# A minibinder against UPF0102 protein SAMN02910343_01140

An arginine stood out on this target, projecting from a helix to meet both acidic and hydrophobic binder side chains. The target was UPF0102 protein SAMN02910343_01140 from Allisonella histaminiformans, and the binder was a 72-residue miniprotein. The structures and binding effects described here, however plausible, were computed and never measured.

Target sequence: MGTTSSGRKGEQLAASYLKRKGYAVIANNYRRTHGEVDIIAKDGETLVFVEVKSRKNRAFGNPMDAVNPVKQKRLQFMARQYMAERELCHVNVRFDIVEILWGDTAKQAVKIHHVKNAF

Starting binder: MEILKRRFGADNIKAAEAYADGDGNINLSLKLRSNPSVFPLTIEDTEGTEEEIEQAVDLFADLAADMIADQQ

Predicted starting complex, target first:
Amino acid sequence: MGTTSSGRKGEQLAASYLKRKGYAVIANNYRRTHGEVDIIAKDGETLVFVEVKSRKNRAFGNPMDAVNPVKQKRLQFMARQYMAERELCHVNVRFDIVEILWGDTAKQAVKIHHVKNAF
Amino acid sequence: MEILKRRFGADNIKAAEAYADGDGNINLSLKLRSNPSVFPLTIEDTEGTEEEIEQAVDLFADLAADMIADQQ
């Protein structure tokens, strides 16, 4: 089993979850030279940049602890790049985390945890 | 719950649950007579409204179908 396969399935599940909540998913895997954003979506008028955390095993820390200041700054930089590219200058912006835990065994639930305005 | 019956066949469903608990979770599970490998799903940090439960059931139907297809 590959971490890459689990990651792609996690990003797909997170996008589906957001769509079902009424978000307009604009882009998946937005990539530029300096990084990527897993999901870009709109929650009403708010432009939301989403980091998806997908794991098969329990890991140390929670999603808030695992998004370090360097990664936060990189996501913020990617958001500015996206907005500049689209000439967006008066848009509310939010950064969310969607955590997906796949479970280690058939009896463990898949868990989805959406943290709005995570940083 | 009707989408699960329509999608998987009412006679094929051994057990199905979809409910909000008191801790902000929506809990879903599905066990089929034809395929016992479907995992439960928990969506955390919800308000537990009927609308959220219906959204969760719709999502769960797709997830369960994907899990079954991956076992083929």

Initially, the binder's third strand paired with target Val110 and Ile112. Its second helix set Leu59 against target Leu13, Ser16, Tyr17 and that arginine, Arg20. Each mutant was made from the incumbent, the best binder so far.

## The paired strand and neighbouring helix

The first mutant carried tryptophan in place of Phe39, valine in place of Leu41 and leucine in place of Thr42. Predicted binding fell sharply, and no reliable pose emerged. Phe39 had rested on target Thr105 and Ala106, while Leu41 and Thr42 had engaged target Val110 and Ile112. Changing all three may have unsettled the strand pairing.

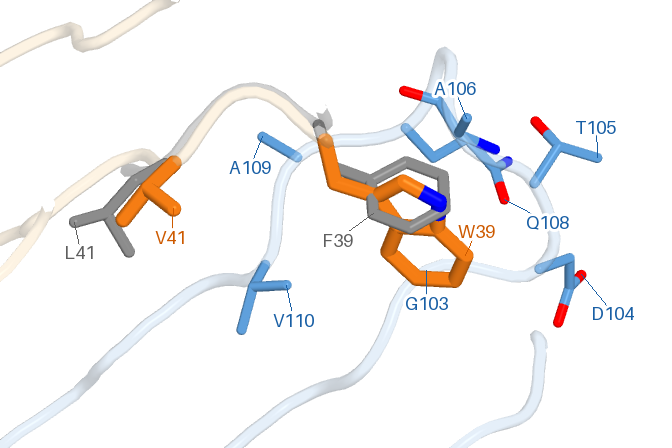
Tryptophan in place of Phe39 and valine in place of Leu41 near target Thr105, Ala106 and Val110, with old side chains gray, new ones orange and target residues blue. In every panel, a dashed line is a polar contact in that particular model; the text follows the consensus of the predictions, so the two can differ.

With serine in place of Asp45, alanine in place of Leu59 and glutamine in place of Leu63, the next mutant was modelled as a severely compromised binder. Its placement was uncertain. Alanine probably could not fill the space Leu59 had occupied against the target helix, though its effect was not isolated.

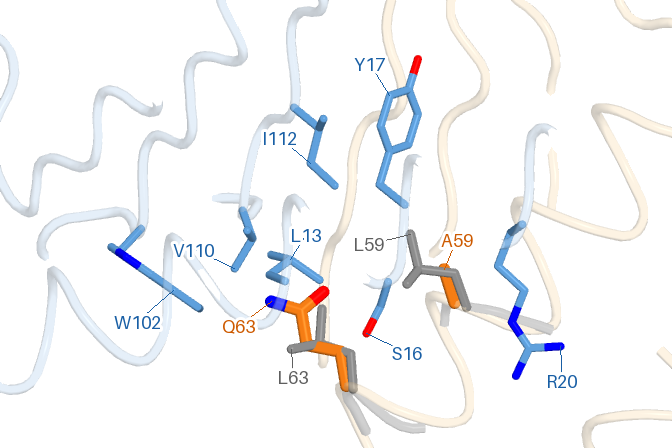
Alanine in place of Leu59 and glutamine in place of Leu63, overlaid on the earlier pose near target Leu13, Tyr17 and Trp102.

Leucine in place of Phe39, lysine in place of Asp45 and proline in place of Leu59 gave a binder expected to be far looser than the incumbent. No convincing complex formed. Proline lacks the amide hydrogen a helix needs, and may have distorted the segment facing target Tyr17.

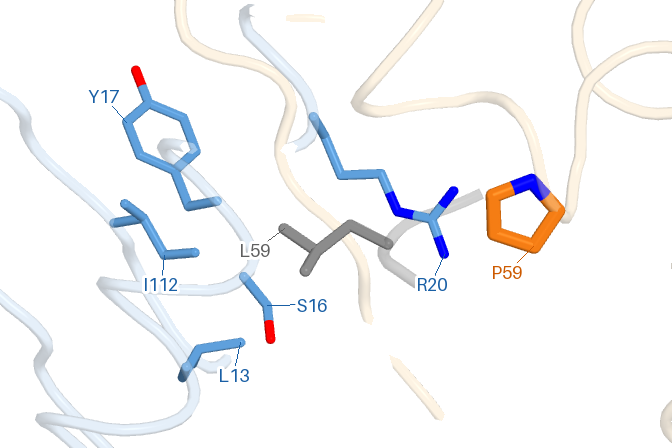
Proline in place of Leu59, overlaid on the earlier pose near target Leu13, Tyr17 and Arg20.

## Around the target's arginine and lysines

Glycine in place of Gln55, isoleucine in place of Leu63 and glutamate in place of Asp70 greatly compromised predicted affinity. Gln55 had leaned on target Arg20, and Asp70 had paired with target Lys9. Glycine and branched isoleucine could have destabilized the binder helix, but there was no dependable pose to inspect.

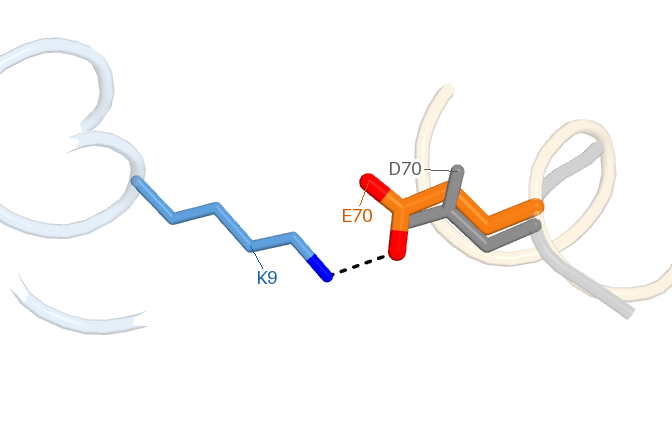
Glutamate in place of Asp70 beside target Lys9.

Histidine in place of Glu44, threonine in place of Asp58 and leucine in place of Asp62 weakened computed affinity drastically, leaving the binding mode unresolved. Both aspartates had formed salt bridges with target Arg20, so lost charge pairing was a plausible cause.

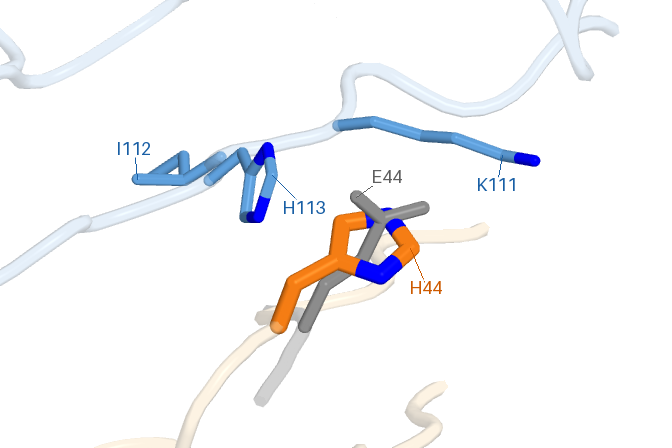
Histidine in place of Glu44 near target Lys111, Ile112 and His113.

For lysine in place of Ile43 and glutamate in place of both Asp58 and Leu59, the predicted change in binding was a large decrease. The mutant could not be placed reliably. Ile43 and Leu59 had both covered target Tyr17, where burying charges would probably be costly.

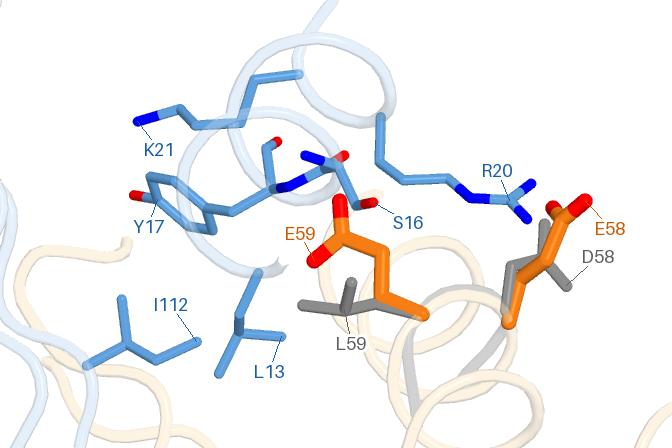
Glutamate in place of Leu59 and Asp58, overlaid on the earlier pose near target Tyr17, Arg20 and Lys21.

## The target's loop and strand edge

The mutant with serine in place of Ala15, lysine in place of Pro40 and glutamate in place of Asp70 behaved as an improved binder in the prediction, and became the incumbent. Lys40 kept the backbone hydrogen bond to target Val110 and added one to target Gln108, plausibly through the amide hydrogen that proline lacked. The longer Glu70 retained the salt bridge to target Lys9 and also packed against it. Ser15 made no lasting contact. Elsewhere, binder Phe39 and Met67 reached target Gln108, and binder Leu63 reached target Val110. No replacement could be credited alone.

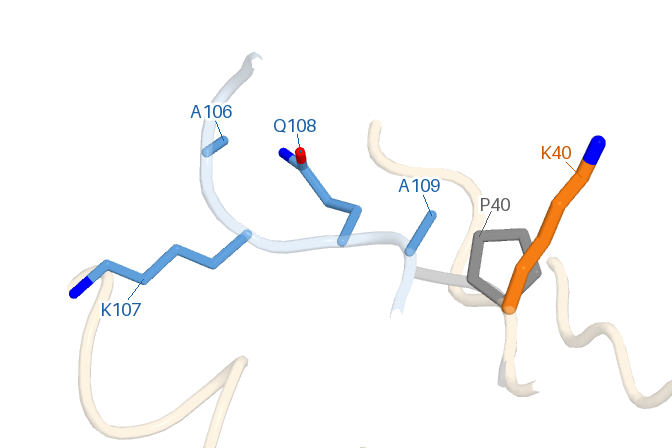
Lysine in place of Pro40 near target Gln108 and Ala109.

Aspartate in place of Glu52, glutamine in place of Asp58 and glutamate in place of Met67 left the binder far looser by prediction. The shorter Asp52 lost a salt bridge to target Lys21, and Gln58 offered target Arg20 a hydrogen bond instead of an opposite charge. Glu67 lay against target Lys107 and Gln108, while binder Lys40 lost its backbone bonds to the target, suggesting that the disturbance extended to the strand.

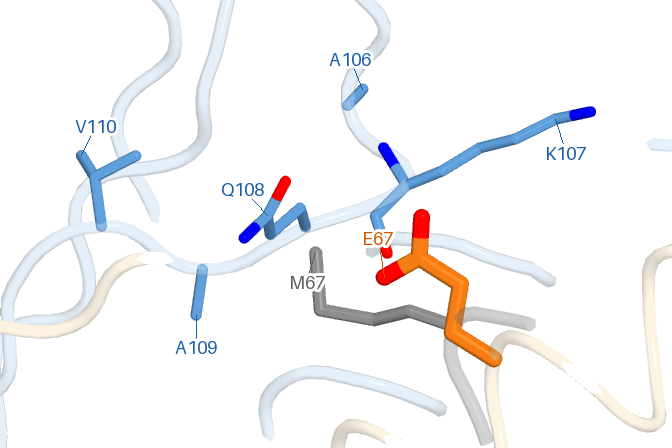
Glutamate in place of Met67 near target Lys107 and Gln108.

Aspartate in place of Ser37, serine in place of Lys40 and leucine in place of Glu44 boosted predicted affinity, and all were carried forward. Asp37 added a hydrogen bond to target Gln108. Ser40 kept the backbone pairing but gave up contact with target Ala109. Leu44, like the glutamate, bonded to the backbone of target Ile112 and lay against target His113. The new hydrogen bond or a more hydrophobic strand surface may have helped.

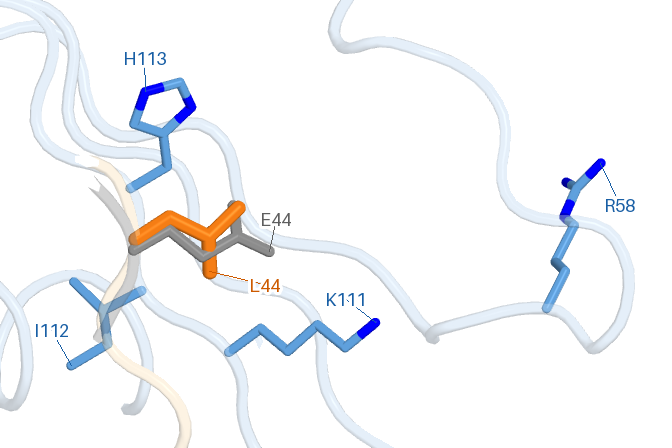
Leucine in place of Glu44 near target Lys111, Ile112 and His113.

## The hydrophobic centre and its rim

Tyrosine in place of Leu41, glutamate in place of Asp45 and histidine in place of Glu70 greatly weakened expected affinity. No trustworthy pose remained. Tyrosine may have been too bulky for the leucine's seat on target Val110 and Ile112, and histidine removed the acidic partner of target Lys9.

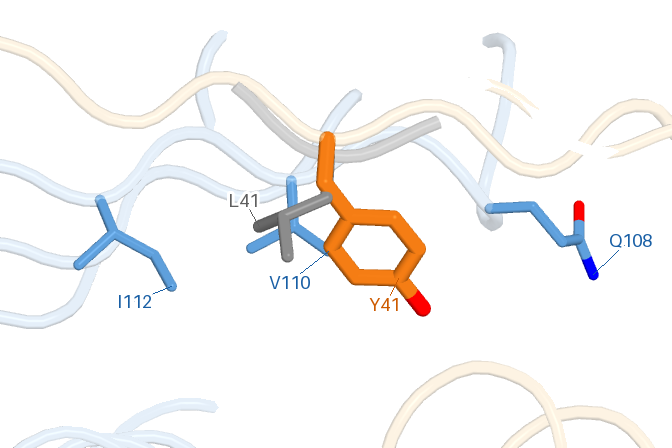
Tyrosine in place of Leu41 near target Val110 and Ile112.

With lysine in place of Leu41, methionine in place of Leu59 and valine in place of Gln71, computed binding dropped steeply. The complex was poorly defined. Gln71 had only grazed the target, so suspicion fell on the central replacements, especially the charge facing target Val110 and Ile112.

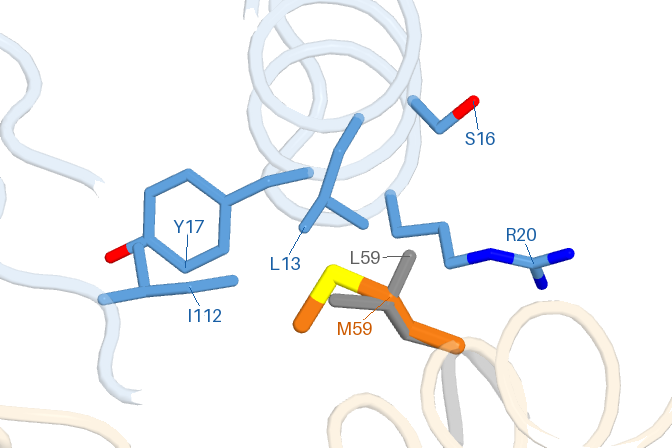
Methionine in place of Leu59, overlaid on the earlier pose near target Leu13, Tyr17 and Ile112.

A mutant bearing leucine in place of Asp45, isoleucine in place of Gln55 and valine in place of Glu70 was modelled as a much poorer binder, with no settled orientation. The new side chains could reproduce neither Gln55's hydrogen bond to the backbone of target Arg20 nor Glu70's salt bridge to target Lys9, which may explain the loss.

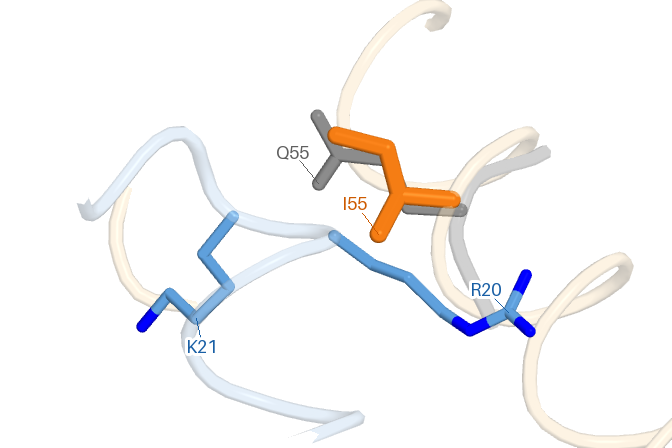
Isoleucine in place of Gln55 near target Arg20 and Lys21.

Lysine in place of Ser40, valine in place of Ala64 and aspartate in place of Glu70 gave predicted binding on par with the incumbent, which was retained. Lys40 regained contact with target Ala109, Asp70 kept the salt bridge without the packing, and Val64 made no steady contact. Binder Met67 lost touch with target Val110. These small changes may have cancelled.

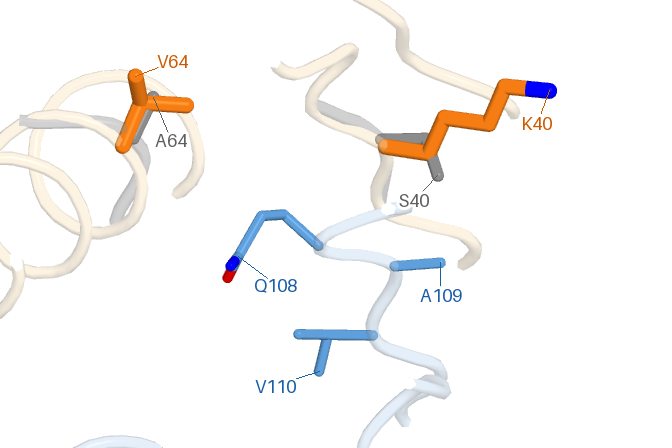
Lysine in place of Ser40 and valine in place of Ala64, with target Gln108, Ala109 and Val110.

Valine in place of Thr42, methionine in place of Leu59 and isoleucine in place of Leu63 compromised modelled affinity. Val42 preserved the backbone pairing, while Met59 traded target Ser16 for target Ile112. Binder positions 63 and 67 both lost target Val110, suggesting a poorer fit of helix against strand.

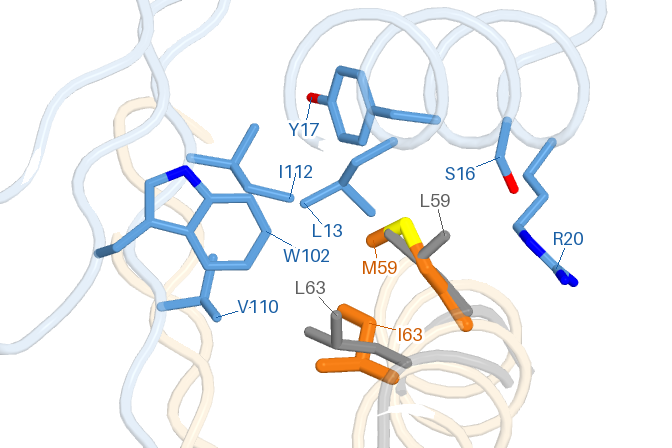
Methionine in place of Leu59 and isoleucine in place of Leu63 near target Leu13, Tyr17 and Val110.

Serine in place of Asp37, glutamate in place of Leu44 and phenylalanine in place of Leu59 weakened predicted affinity. Glu44 gained a salt bridge to target Lys111, and Phe59 additionally reached target Ile112. However, the hydrogen bonds from binder position 37 to target Gln108 and from binder Gln55 to target Arg20 disappeared. Because two earlier replacements were undone, phenylalanine could not be singled out.

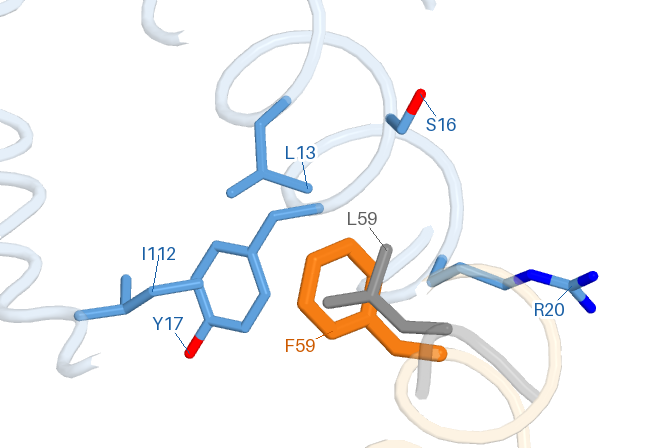
Phenylalanine in place of Leu59 near target Tyr17, Arg20 and Ile112.

For asparagine in place of Val38, phenylalanine in place of Ser40 and glutamate in place of Asp62, computed binding was essentially unchanged, and the incumbent stayed. Asn38 only brushed the target loop, Phe40 kept the backbone bonds while touching target Ala109, and Glu62 preserved the salt bridge to target Arg20. Binder Met67 slipped off target Val110, but the main interactions survived.

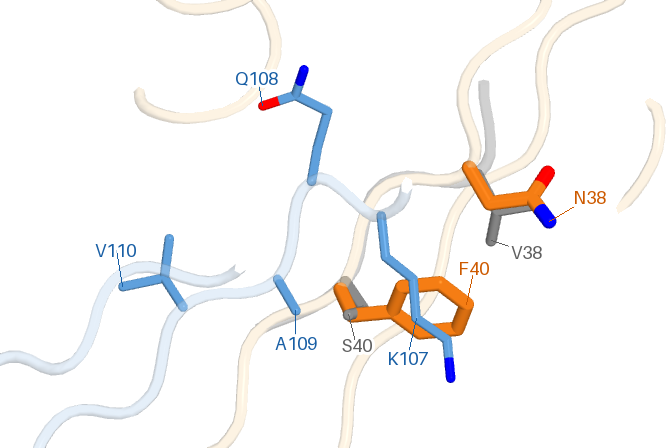
Phenylalanine in place of Ser40 and asparagine in place of Val38 near target Gln108 and Ala109.

## The whole interface

The best design carried Ser15, Asp37, Ser40, Leu44 and Glu70. It was predicted to bind far better than the start, with a confidently modelled interface.

Final binder: MEILKRRFGADNIKSAEAYADGDGNINLSLKLRSNPDVFSLTILDTEGTEEEIEQAVDLFADLAADMIAEQQ

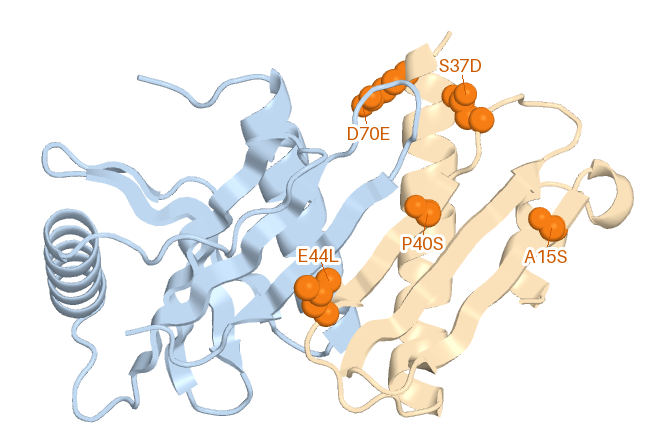
The final complex, target pale blue and binder pale orange, with side chains that differ from the start as orange spheres.

The predictions favored a strand whose backbone at binder positions 40, 42 and 44 paired with target Gln108, Val110 and Ile112. Position 40 accepted serine, lysine or phenylalanine, each making a bond that proline did not. At the centre, they favored binder Leu41 against the target strand and binder Ile43, Leu59 and Leu63 against the target helix, with binder Met67 reaching target Val110.

Around that centre, the preferred binder residues were polar: Asp37 for target Gln108, Gln55 and acids at 58 and 62 for target Arg20, and either acid at 70 for target Lys9. The predictions argued against putting charges in the centre, adding proline or glycine to the helix, or stripping away those polar partners. Every mutant that replaced binder Leu41 or Leu59 fared worse, although each carried other replacements too.